# Antibody mutations at the surface of a PadR-like regulator

The antibody Fv considered here covers a largely helical patch, with adjoining loops and a little strand, on a PadR-like family transcriptional regulator from Bacillota. All structures and binding outcomes are computational predictions, and none has been measured.

Target sequence: MNELILKKYIPMTETTYYTLLALNEPRHGYAIMQFISELTQKRIQMGTGTLYTMLGRLVEDRLIKIVSQDSVKKVYHITEEGNELIKMEIDRLTHQLENGEQIYGK

Starting antibody: VH: QVQLVQSGAEVKKPGSSVKVSCKASGYNILDYITEWVRQAPGQGLEWMGIIVPWDDVADYNQRFKGRVTITADESTSTAYMELSSLRSEDTAVYYCARYASLGTMYLLLWGQGTLVTVSS VL: DIVMTQTPLSLSVTPGQPASISCRSSQSLLEGDGKTLLHWYLQKPGQSPQLLIYEASNRASGVPDRFSGSGSGTDFTLKISRVEAEDVGVYYCMQMLEIPATFGQGTKLEIK

HC and LC mark the antibody's heavy and light chains, each numbered sequentially rather than by an antibody convention. In the starting model, CDR-H2 gathers around target Y52, HC M105 in CDR-H3 rests on target G49, T50 and T53, and CDR-L1 faces target R57. Each round mutates the current lead, initially the starting antibody, and is judged against it.

## Round 1: LC L97T

What happens when a leucine in CDR-L3 becomes a smaller, polar threonine?

Result: Predicted binding is about the same, so the current lead stays. LC L97 only grazes target T50, and the threonine makes no lasting contact with the target. Such a marginal contact appears to cost little when it goes.

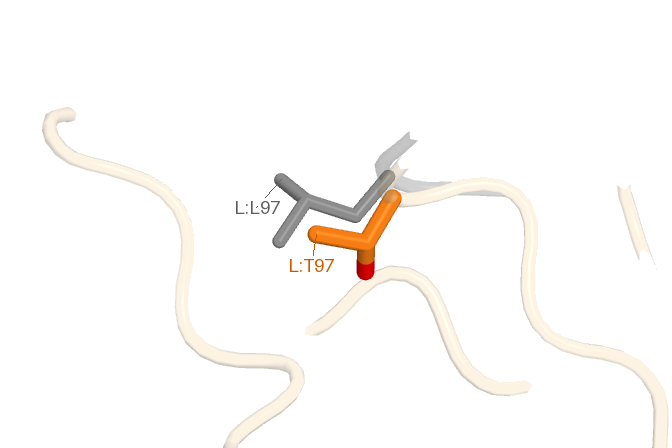
LC L97T in close-up, with the old side chain gray and the new one orange; target residues, blue in these views, are too distant to appear here. Each close-up shows one of several predicted models, with close polar atoms joined by dashes; the text counts only contacts that most of the models share.

## Round 2: HC Y99Q / LC G32L

How does the antibody fare with glutamine for a CDR-H3 tyrosine and leucine for a CDR-L1 glycine?

Result: This variant is expected to be a weaker binder and is set aside. Beforehand, HC Y99 lightly brushes target G49 and T53, while LC G32 just reaches target T13. The variant cannot be placed reliably on the target, so its contacts are unknown. Removing an aromatic ring or crowding a glycine site could each disturb a loop, but neither mutation can be blamed individually.

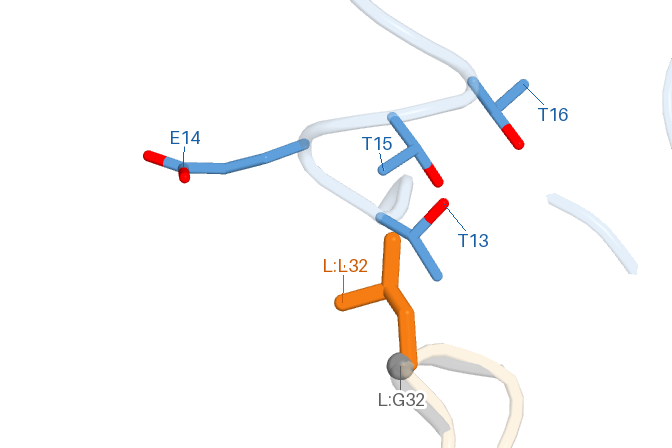
LC G32L, with the variant overlaid on the earlier design's pose, beside target T13, E14, T15 and T16.

## Round 3: HC V52P

What follows from exchanging a CDR-H2 valine for proline?

Result: A far weaker binder is expected, and the valine is kept. HC V52 sits against the ring of target Y52, whereas the proline variant has no dependable binding pose. Proline is similar in size but restricts the backbone and lacks an amide hydrogen, so it may distort the loop that meets this tyrosine.

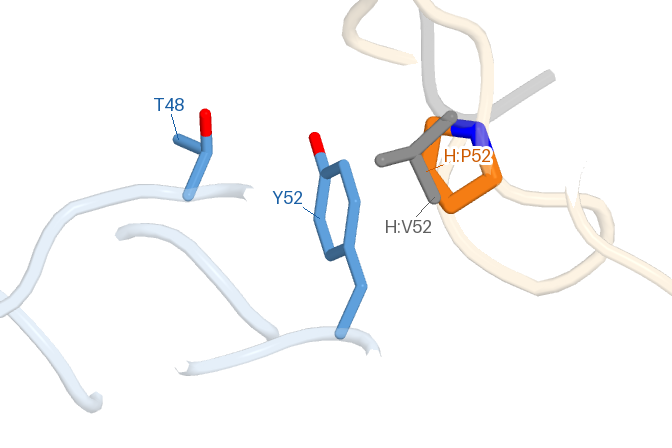
HC V52P shown with target T48 and Y52.

## Round 4: HC V57I

Does lengthening another CDR-H2 valine to isoleucine make a difference?

Result: Expected binding is essentially unchanged, and the mutation is not adopted. HC V57 lies against target Y52. Isoleucine keeps that contact and also reaches target Y30. Both branched, nonpolar side chains seem to suit this aromatic surface, and the added reach brings no evident benefit.

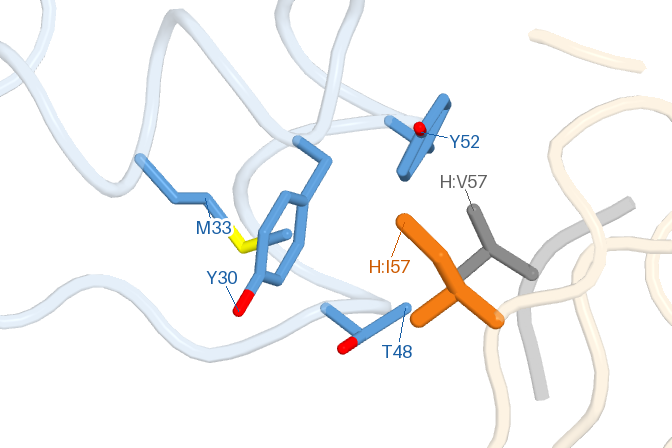
HC V57I among target Y30, M33, T48 and Y52.

## Round 5: HC D55P

What is the effect of proline in place of an aspartate in CDR-H2?

Result: The mutant is expected to be a much weaker binder, leaving the current lead in place. HC D55 hydrogen-bonds to the backbone of target G29 and K74, and it both hydrogen-bonds to and presses against target Y52. No trustworthy pose emerges with proline. Its side chain cannot make those hydrogen bonds and may also reshape the loop, and either effect could account for the loss.

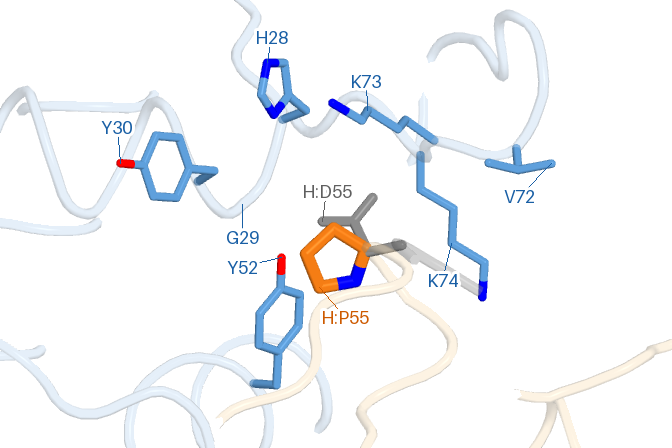
HC D55P, with the variant superimposed on the earlier design's pose, near target residues including G29, Y30, Y52 and K74.

## Round 6: HC I33L/Y99F

How do two conservative mutations, isoleucine to leucine in CDR-H1 and tyrosine to phenylalanine in CDR-H3, perform together?

Result: The pair is expected to give a weaker binder, and neither is retained. HC I33 has only slight contact with target Y52, as does HC Y99 with target G49 and T53. The variant's placement is uncertain, and these faint contacts do not explain the decline. One or both original residues might help support the antibody's own loops.

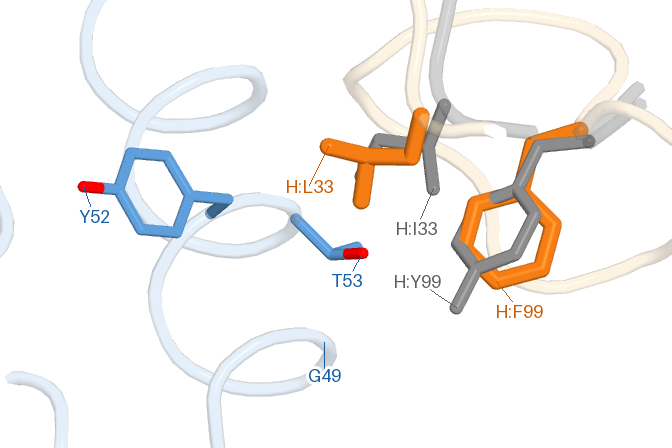
HC I33L/Y99F with target G49, Y52 and T53.

## Round 7: HC G103S

What does serine do in place of a CDR-H3 glycine?

Result: This design is expected to be a stronger binder and becomes the current lead. HC G103 hydrogen-bonds through its backbone to target R57. Serine preserves that bond, rests against the arginine and adds a hydrogen bond to target E60. Elsewhere, HC D55 loses its bond to the backbone of target K74. A side chain that engages the helix carrying target R57 and E60 apparently outweighs that loss.

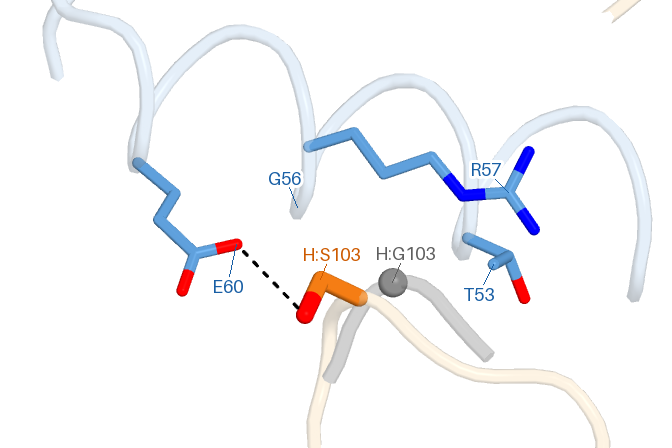
HC G103S beside target T53, G56, R57 and E60.

## Round 8: LC D33E

What changes when a CDR-L1 aspartate becomes glutamate, with the same charge on a longer arm?

Result: Binding is predicted to hold steady, and the aspartate stays. In the current lead, LC D33 hydrogen-bonds to target T13 and forms a salt bridge with target R57. Glutamate hydrogen-bonds to target T13 and T16 but gives up the bridge. Either the new bond compensates or this salt bridge contributes little.

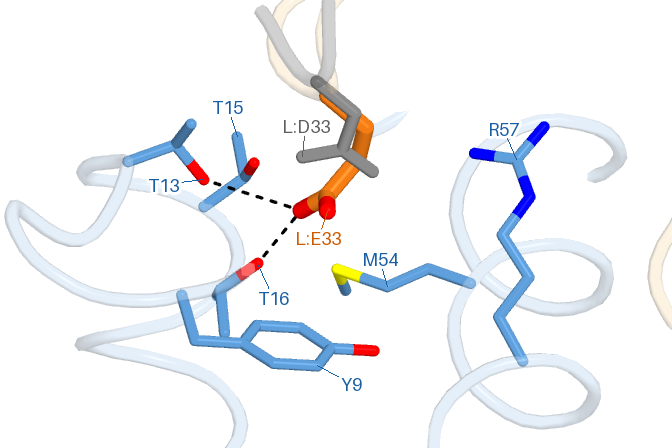
LC D33E with nearby target residues, including T13, T16 and R57.

## Round 9: HC S103Q

How does glutamine compare with the serine now in CDR-H3?

Result: The two are expected to bind about equally well, so serine carries forward. Glutamine keeps the backbone hydrogen bond to target R57 and lies along target G56, R57 and E60, without serine's hydrogen bond to E60. HC D55 also regains its bond to the backbone of target K74. The hydrogen bond to E60 therefore looks replaceable, and what the two residues share is side-chain contact with this helix.

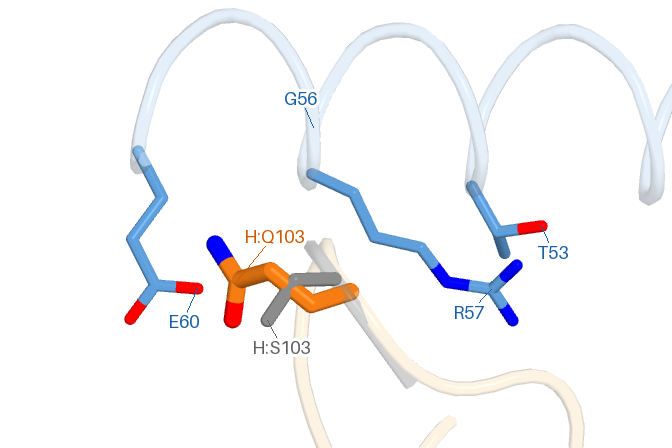
HC S103Q alongside target T53, G56, R57 and E60.

## Round 10: LC K35Y

What comes of replacing a CDR-L1 lysine with tyrosine?

Result: A stronger binder is expected, and this variant takes over as the current lead. LC K35 leans on target R57, bringing two positive charges together. Tyrosine stays against the arginine with a neutral ring, although the salt bridge from LC D33 to target R57 disappears. Relief of charge repulsion is a plausible explanation, and aromatic rings are also good partners for arginine's flat guanidinium group.

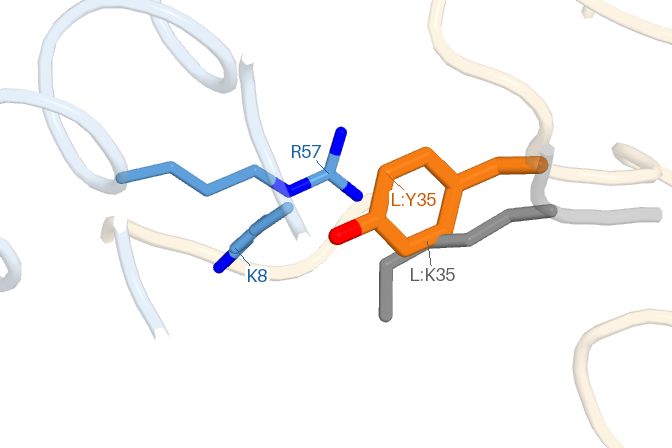
LC K35Y with target K8 and R57.

## Round 11: HC Y99S / LC E31L

Where does serine for the CDR-H3 tyrosine, combined with leucine for a CDR-L1 glutamate, leave the design?

Result: It is expected to be a far weaker binder, and both mutations are dropped. HC Y99 skims target G49 and T53, while serine has no consistent target contact. LC E31 only just meets target T50 and R57 in the current lead, and leucine is similarly loose against target T50, T53 and M54.

Contacts also shift elsewhere. LC D33 settles against target Y9, LC Y35 hydrogen-bonds to target K8, and LC L37 meets target T53. Meanwhile, HC S103 loses its bond to target E60 and HC M105 leaves target T50. This suggests an unfavorable rearrangement, perhaps from losing the ring's bulk or the negative charge near target R57, but the two effects cannot be separated.

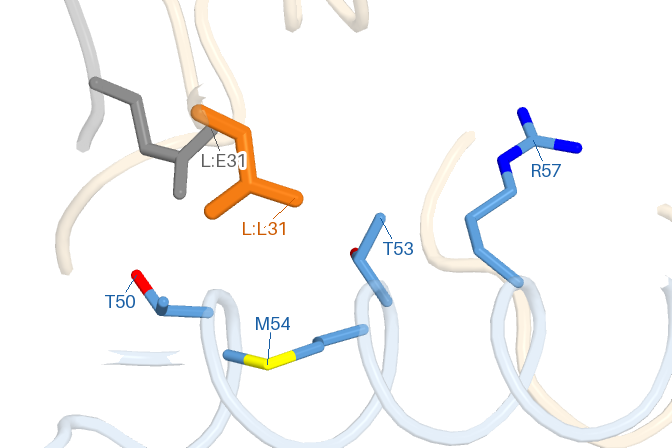
LC E31L near target T50, T53, M54 and R57.

## Round 12: HC L102Q / LC I99E

What if two nonpolar residues turn polar, with glutamine in CDR-H3 and glutamate in CDR-L3?

Result: The combination is expected to be a stronger binder, and both mutations enter the current lead. HC Q102, like the leucine before it, only brushes target Y52, T53, G56 and K74. LC I99 scarcely reaches target T48, whereas glutamate fits against target G47 and hydrogen-bonds to the backbone of target T48 and G49. In addition, HC I50 now rests on target T48, and HC D59 loses its hydrogen bond to that threonine.

Target T48 and G49 lie at the start of a helix, where exposed backbone amides often welcome a carboxylate. That offers a possible explanation, but neither mutation is tested alone, so the gain belongs to the pair.

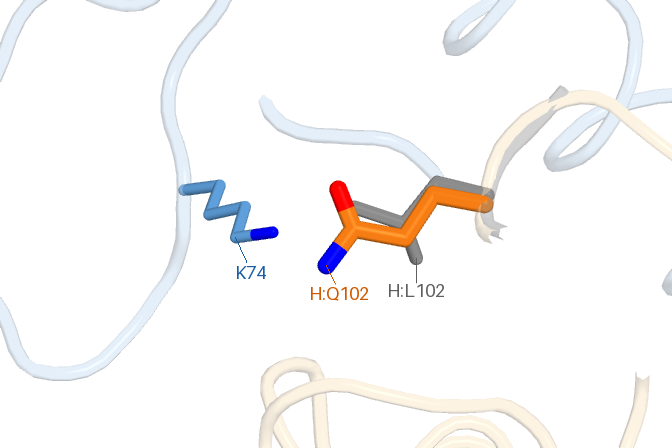
HC L102Q shown with target K74.

## Round 13: HC V52W

How does CDR-H2 respond to tryptophan in place of valine?

Result: The prediction is a much weaker binder, so the current lead stands. HC V52 nestles against target Y52, and the tryptophan variant yields no reliable pose. Its large ring may not fit. Taken with the proline variant, this suggests that the site needs both a compact side chain and an undistorted backbone.

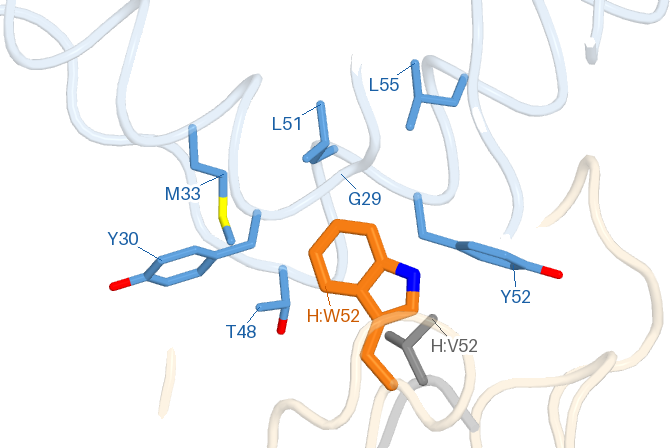
HC V52W amid target residues including Y30, M33, T48 and Y52.

## Round 14: LC D33S

Does it matter if the CDR-L1 aspartate becomes a small, neutral serine?

Result: No appreciable change in binding is expected, and the aspartate remains. LC D33 hydrogen-bonds to target T13 in the current lead, while serine makes only glancing contact with target T13 and T16. Since glutamate is also tolerated, neither exact length nor charge seems important here.

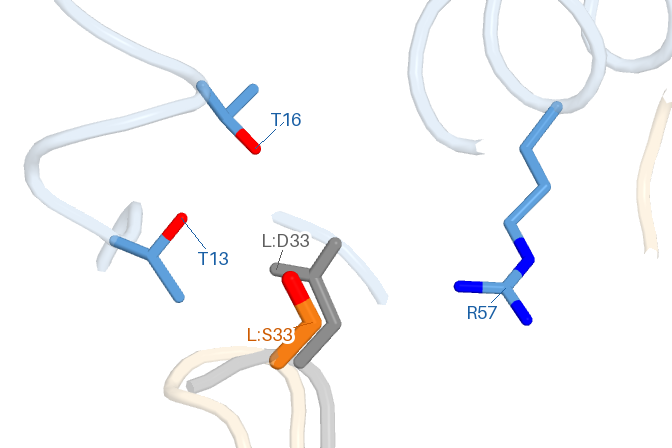
LC D33S beside target T13, T16 and R57.

## Round 15: HC I50A

What happens when a CDR-H2 isoleucine is shortened to alanine?

Result: The alanine variant is expected to be a weaker binder and is not kept. HC I50 bears against target T48, but alanine maintains no contact with the target. HC D59 recovers its hydrogen bond to target T48, which apparently does not make up for the lost nonpolar packing.

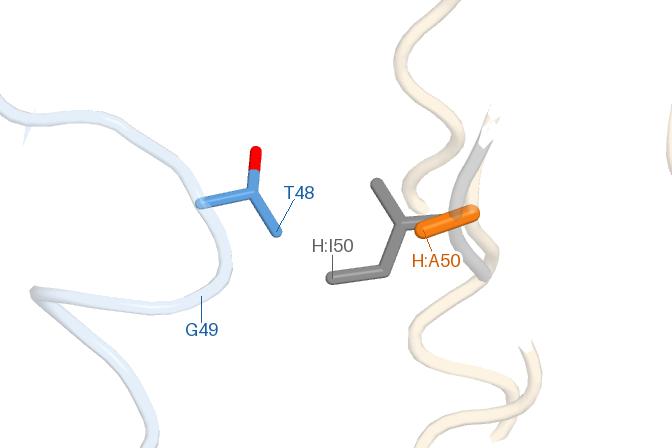
HC I50A with target T48 and G49.

## The overall lead

The best design in the series carries HC L102Q/G103S and LC K35Y/I99E. It is expected to be a far stronger binder than the starting antibody, and its interface is modelled with confidence.

Final antibody: VH: QVQLVQSGAEVKKPGSSVKVSCKASGYNILDYITEWVRQAPGQGLEWMGIIVPWDDVADYNQRFKGRVTITADESTSTAYMELSSLRSEDTAVYYCARYASQSTMYLLLWGQGTLVTVSS VL: DIVMTQTPLSLSVTPGQPASISCRSSQSLLEGDGYTLLHWYLQKPGQSPQLLIYEASNRASGVPDRFSGSGSGTDFTLKISRVEAEDVGVYYCMQMLEEPATFGQGTKLEIK

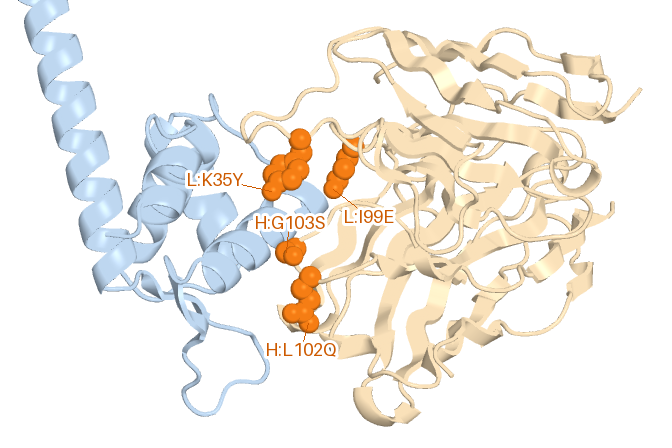
The whole final complex, with the target pale blue, the antibody pale orange and the side chains that differ from the start as orange spheres.

## What this target wants from a binder

Around target Y52, the predictions favor a compact valine at HC 52 and a hydrogen-bonding aspartate at HC 55, which also reaches the backbone of target G29. In the final model, HC W54 covers target Y52 and K74, and HC V57, where isoleucine serves equally, meets target Y30.

Along target G47 to T53, they favor nonpolar bulk at HC 50 against target T48, with HC M105 lying over the adjacent helix surface. Glutamate at LC 99 bonds to the target backbone and is favored in combination with glutamine at HC 102.

Near target R57 and E60, the preference is for serine or glutamine over glycine at HC 103, and for tyrosine over lysine at LC 35. LC E31 forms a salt bridge with target R57 in the final model, while LC 33 is more permissive.

The predictions argue against proline at HC 52 or 55, tryptophan at HC 52, alanine at HC 50 and a positive charge beside target R57. They also suggest keeping HC Y99, with the caveat that every unfavorable replacement of it comes with a second mutation.